A binder to this site on UPF0125 protein GT360_06460, from Vibrio astriarenae, had to solve a mixed chemical problem. Exposed aromatic and aliphatic side chains lay among arginines and carboxylates, so covering the nonpolar surface risked burying charges without partners. Every structure and outcome here was computed, with effects judged by comparing predicted interfaces, and nothing was measured.

Target sequence: MRASVIYANQKDQLWLDVDVTSPATLLTAITASNIVRLFPEIDLETQKVGVFGKIKPLDSELVEGDRVEIYRPITFEDTELS

Starting antibody Fv: VH: QVQLVQSGAEVKKPGASVKVSCKASGYTFTSHDIHWVRQAPGQGLEYMGWIITSSGTANYAQKFQGRVTMTRDTSISTVYMEVRRLRSDDTAVYYCATGPNQDGVWGQGTLVTVSS VL: DIVMTQSPSSLSASVGDRVTITCRASQNIFFFLHWYQHEPGKAPKLLIYAASFLGGGVTSRFSGSGSGTDFTLTISTLQPEDFATYYCLQDLQRIPTFGGGTKVDIK

Numbering runs sequentially along each chain, and residues without a chain label belong to the target.

## Variant 1: heavy-chain 33 and 55

Heavy-chain D33→L/S55→L replaced an aspartate that formed a salt bridge with target R2 and a serine that grazed E64. The predicted effect was strongly negative, and no reliable pose emerged. Placing leucines beside two charged residues may have been costly, though either could have been responsible.

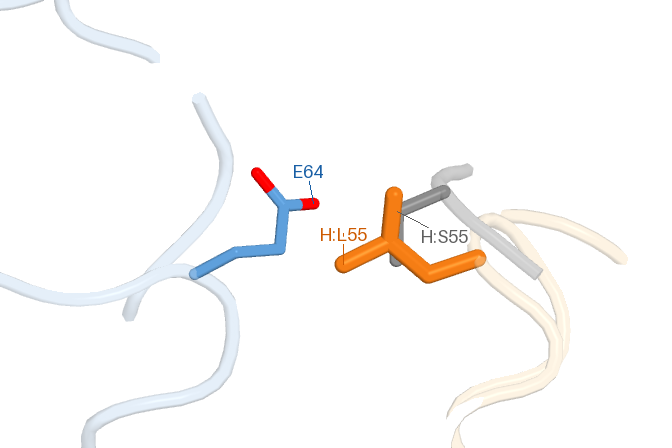
Heavy-chain S55→L near target E64, with the old side chain gray, the new one orange and target residues blue. Here and below, any dashes link polar atoms that lie close in one sampled model; a bond that most other predictions lack is treated as absent in the text.

## Variant 2: heavy-chain 50 and light-chain 92

The next changes to the starting design were heavy-chain W50→M/light-chain L92→Y. The tryptophan had rested against target F52, while the leucine touched G53 and hydrogen-bonded to R67 through its backbone. This pair was expected to hurt. With the complex left uncertain, lost aromatic packing and crowding near G53 were only possible explanations.

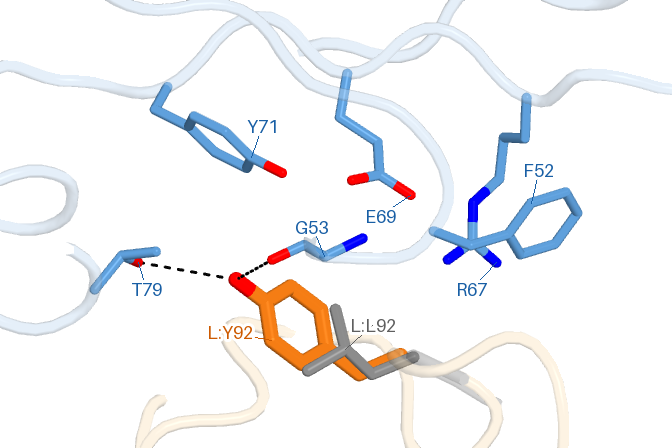
Light-chain L92→Y with target F52, G53, R67, E69 and Y71.

## Variant 3: heavy-chain 50 and light-chain 94

Heavy-chain W50→I/light-chain R94→Y altered two side chains that lay against target F52. Predicted binding fell sharply, and the antibody could not be placed with confidence. Both replacements of the tryptophan had now appeared in weaker variants, hinting that F52 favored its broad ring.

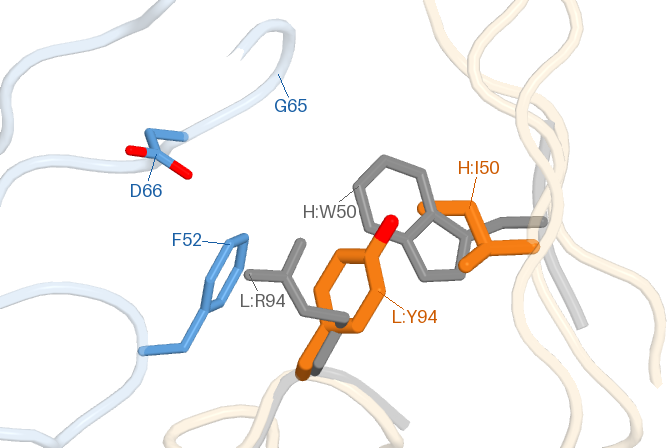
Light-chain R94→Y and heavy-chain W50→I around target F52, G65 and D66.

## Variant 4: light-chain 53 and 92

Light-chain F53→L/L92→Y exchanged a ring contacting target D12 and Q13, along with the leucine beside G53. The combination was predicted to diminish binding greatly. No dependable structure resulted, but the recurrence of the tyrosine suggested limited room near G53.

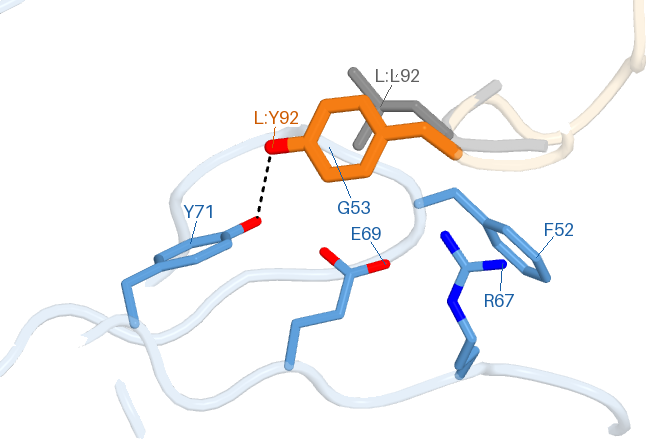
Light-chain L92→Y amid target F52, G53, R67, E69 and Y71.

## Variant 5: light-chain 30 and 53

Light-chain F30→I/F53→N removed two phenylalanines, one against target Y71 and the other against D12 and Q13. This was predicted to boost binding, and both changes were carried forward.

The isoleucine kept Y71 and reached L81, as did light-chain N28, while the asparagine hydrogen-bonded to Q13. Heavy-chain T30 lost its bond to R2, and heavy-chain P100 its contact with W15. An amide plausibly suited the polar Q13 better than a ring, though the credit could not be divided.

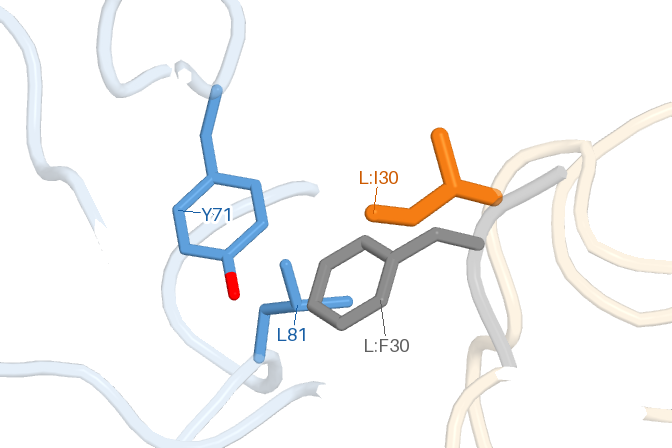
Light-chain F30→I beside target Y71 and L81.

## Variant 6: heavy-chain 31 and 52

In heavy-chain S31→T/I52→L, the original serine had brushed target R2 and the isoleucine had leaned on E64. Against the new best design so far, the predicted effect was negative. The threonine remained marginal, the leucine added G65, and light-chain N28 left L81. These small shifts did not clearly explain the decline.

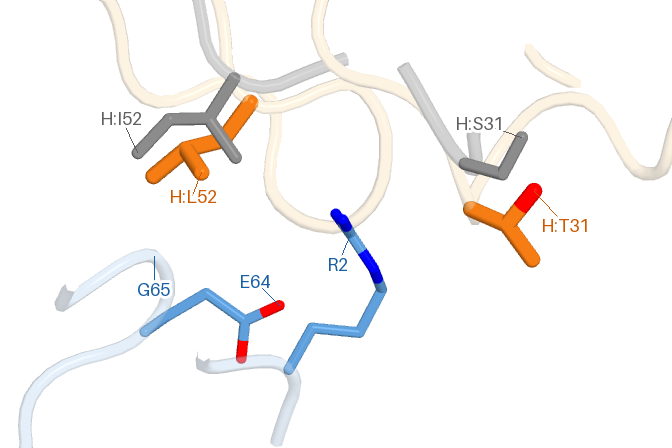
Heavy-chain I52→L and S31→T with target R2, E64 and G65.

## Variant 7: heavy-chain 102 and light-chain 32

Heavy-chain Q102→L/light-chain F32→W changed a glutamine at the fringe of target R2 and a ring seated on I6, R67 and E69. The pair was expected to hurt badly. The leucine found no stable partner, while the tryptophan kept the old contacts and added W15. Heavy-chain H32 also gained a hydrogen bond to D17. The contacts left the loss unexplained, although the larger ring may have strained the fit.

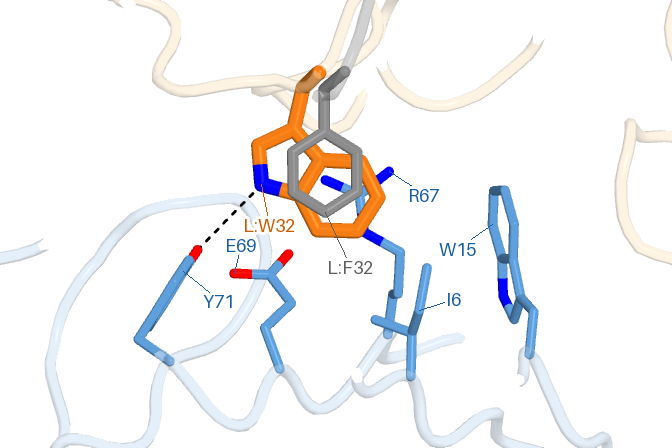
Light-chain F32→W among target I6, W15, R67, E69 and Y71.

## Variant 8: heavy-chain 52 and light-chain 91

Heavy-chain I52→Y/light-chain D91→E enlarged the residue against target E64 and lengthened the aspartate that held R67 by a salt bridge and a backbone hydrogen bond. A large loss of binding was predicted, with no trustworthy pose. The tyrosine may have been too bulky, or the glutamate may have carried its charge too far.

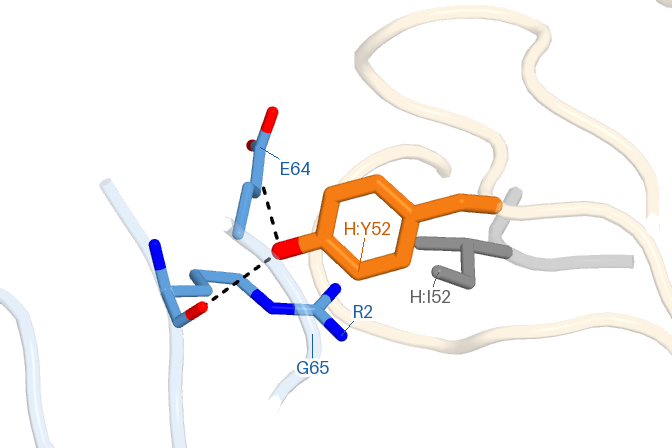
Heavy-chain I52→Y near target R2, E64 and G65.

## Variant 9: heavy-chain 101 and light-chain 94

Before heavy-chain N101→S/light-chain R94→P, the asparagine lay on target W15 and the arginine on F52. The predicted effect was severely negative, and the binding arrangement was unresolved. Both replacements offered less surface to those rings, and proline could also have distorted its loop.

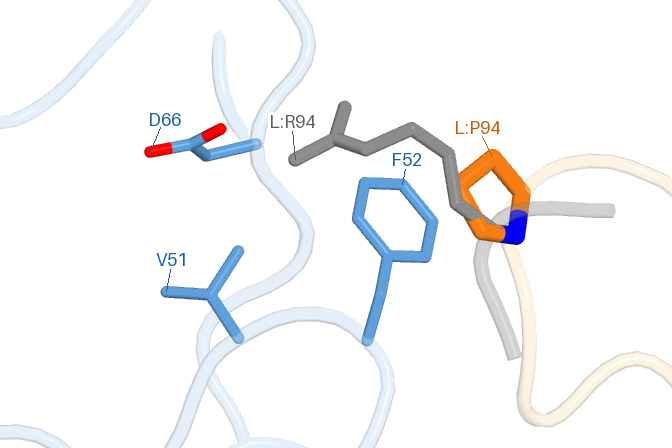
Light-chain R94→P with target V51, F52 and D66.

## Variant 10: light-chain 30 and 92

Light-chain I30→F/L92→I restored the original ring where isoleucine touched target Y71 and L81, and reshaped the leucine at G53 and R67. These changes were predicted to diminish binding. The new isoleucine preserved the leucine's contacts, but the phenylalanine touched only Y71, and light-chain N28 also lost L81. That was consistent with a preference for isoleucine at light-chain 30, without isolating it.

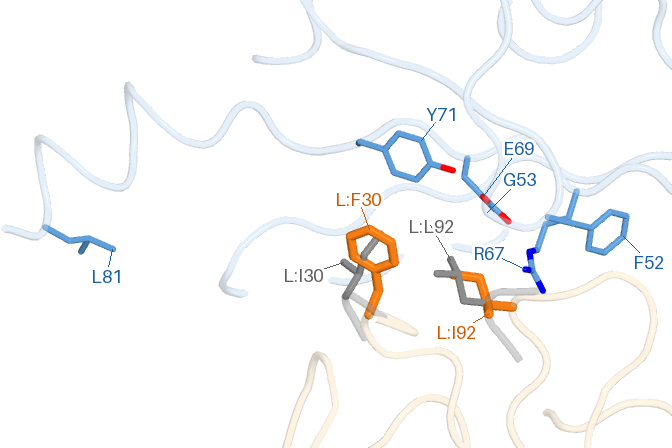
Light-chain L92→I and I30→F with target G53, R67, Y71 and L81.

## Variant 11: heavy-chain 55 and light-chain 91

Heavy-chain S55→T/light-chain D91→Y involved a serine now resting on target E64 and the aspartate paired with R67. The variant was expected to hurt binding. The threonine stayed on E64, while the tyrosine kept the backbone bond to R67, hydrogen-bonded to Q13 and met W15. Those additions apparently could not repay the lost salt bridge, though the threonine may also have contributed.

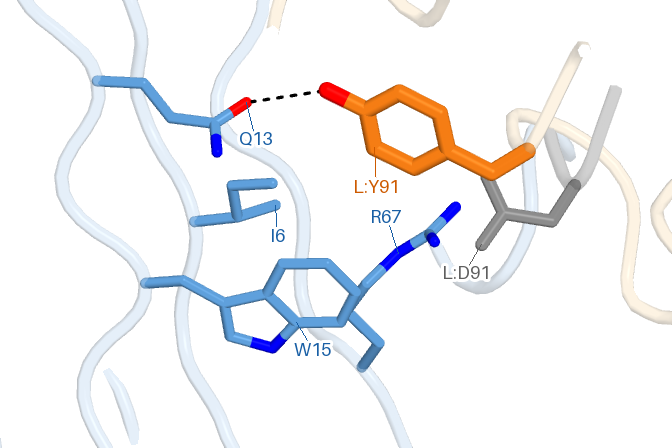
Light-chain D91→Y among target I6, Q13, W15 and R67.

## Variant 12: light-chain 32 and 93

Light-chain F32→W/Q93→H replaced the ring on target I6, R67 and E69 and a glutamine that skimmed F52. Predicted binding dropped steeply, and the model settled on no convincing complex. A second large loss with this tryptophan strengthened the suspicion that it was oversized.

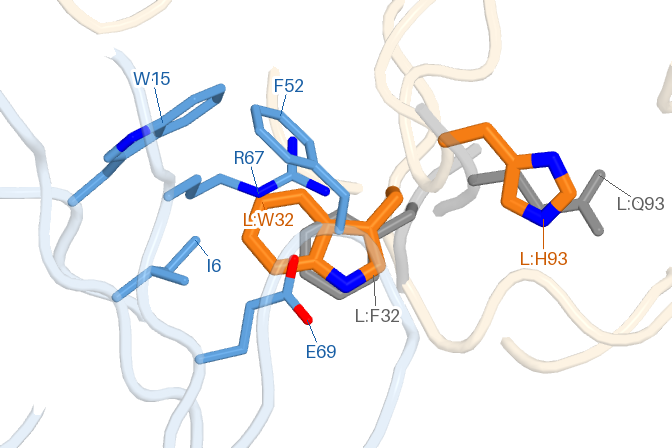
Light-chain F32→W and Q93→H with target I6, W15, F52, R67 and E69.

## Variant 13: light-chain 30 and 52

With light-chain I30→T/S52→K, the residues exchanged were the isoleucine on target Y71 and L81 and a serine just reaching Q13. The predicted effect was negative. The lysine hydrogen-bonded to the backbone of K11, but the threonine held no steady contact. The lost nonpolar packing probably outweighed an exposed hydrogen bond.

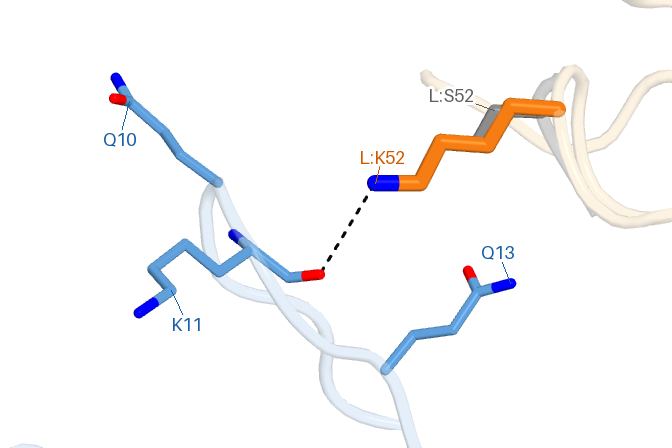
Light-chain S52→K near target Q10, K11 and Q13.

## Variant 14: heavy-chain 52 and 101

Heavy-chain I52→V/N101→H shortened the side chain on target E64 and put a ring in place of the asparagine on W15. The pair was expected to help, and it joined light-chain I30 and N53 in the best design so far.

The valine touched both R2 and E64, and the histidine kept W15 while hydrogen-bonding to D17. Heavy-chain S55 took over the hydrogen bond to E64 from heavy-chain S54, and heavy-chain T57 also reached that glutamate. Valine may have let the loop settle closer, while histidine could serve an aromatic and an acidic neighbor at once.

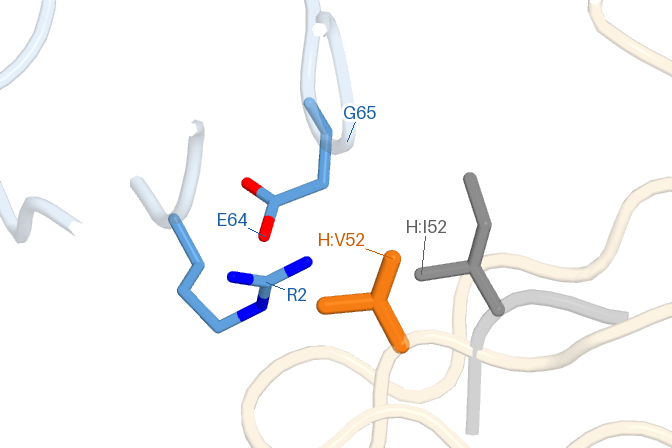
Heavy-chain I52→V beside target R2, E64 and G65.

## Variant 15: heavy-chain 100 and light-chain 32

Heavy-chain P100→L/light-chain F32→T replaced a proline that was again touching target W15 and the ring over I6, R67 and E69. This was predicted to diminish binding. The leucine made no lasting contact, and the threonine only grazed I6 and R67. Lost packing was the likely cause, suggesting that light-chain 32 could be underfilled as well as overfilled.

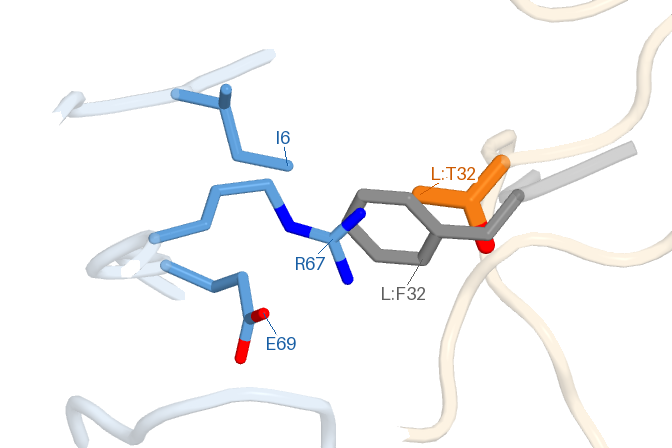
Light-chain F32→T with target I6, R67 and E69.

## Variant 16: heavy-chain 32 and 55

Heavy-chain H32→Q/S55→G changed a histidine with no steady target contact and a serine that touched and hydrogen-bonded to E64. The predicted effect was positive, and both changes were kept.

The glutamine also stayed clear of the target, while the glycine bonded to E64 through its backbone. Target R2 lost its salt bridge to heavy-chain D33 and its contact with heavy-chain V52, but gained backbone bonds from heavy-chain T30 and S31 and packing from heavy-chain S54. Glycine may have eased the turn around E64, although the glutamine could have acted indirectly.

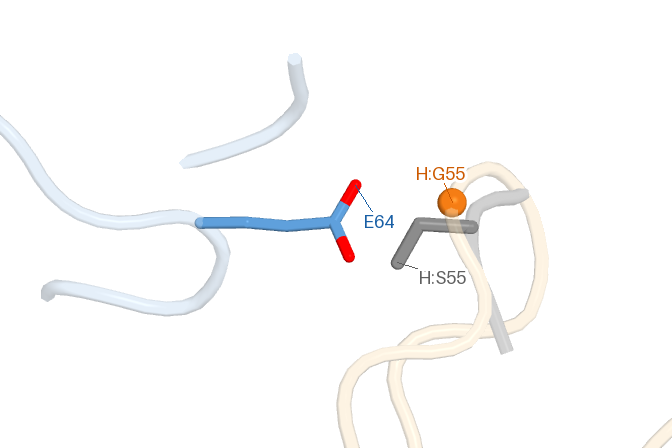
Heavy-chain S55→G beside target E64.

## The resulting design

Variant 16 was the best overall, with a confidently modelled interface and far better predicted binding than the start. It carried heavy-chain H32→Q/I52→V/S55→G/N101→H and light-chain F30→I/F53→N.

Final sequence: VH: QVQLVQSGAEVKKPGASVKVSCKASGYTFTSQDIHWVRQAPGQGLEYMGWIVTSGGTANYAQKFQGRVTMTRDTSISTVYMEVRRLRSDDTAVYYCATGPHQDGVWGQGTLVTVSS VL: DIVMTQSPSSLSASVGDRVTITCRASQNIIFFLHWYQHEPGKAPKLLIYAASNLGGGVTSRFSGSGSGTDFTLTISTLQPEDFATYYCLQDLQRIPTFGGGTKVDIK

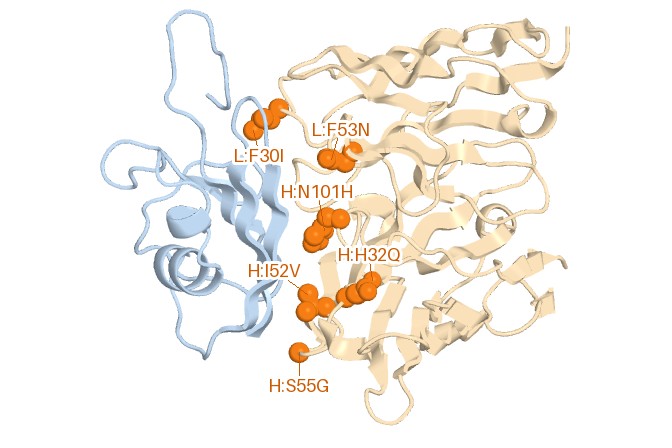
The whole final complex, with the target pale blue, the binder pale orange and side chains that differ from the start as orange spheres.

## What the predictions favored

Because changes always came in pairs, each positional preference remained an inference. On the nonpolar surface, the predictions favored light-chain F31 and F32 over target I6, light-chain I30 against Y71, light-chain L92 at G53, and heavy-chain W50 with light-chain R94 around F52. That arginine also formed a salt bridge with D66 in the final model.

Among the polar contacts, they favored the short carboxylate of light-chain D91 for target R67, the amide of light-chain N53 for Q13, and heavy-chain H101 spanning W15 and D17. Around E64, compact heavy-chain V52 and G55 fared best, with heavy-chain T57 supplying hydrogen bonds. Target R2 could be held by backbone bonds without a salt bridge.

The predictions argued against extra bulk at heavy-chain 52 and 55 or light-chain 32 and 92, threonine at light-chain 30 or 32, and replacing heavy-chain W50 or light-chain D91 and R94. Added contacts alone were a poor guide when side-chain size or charge did not suit the site.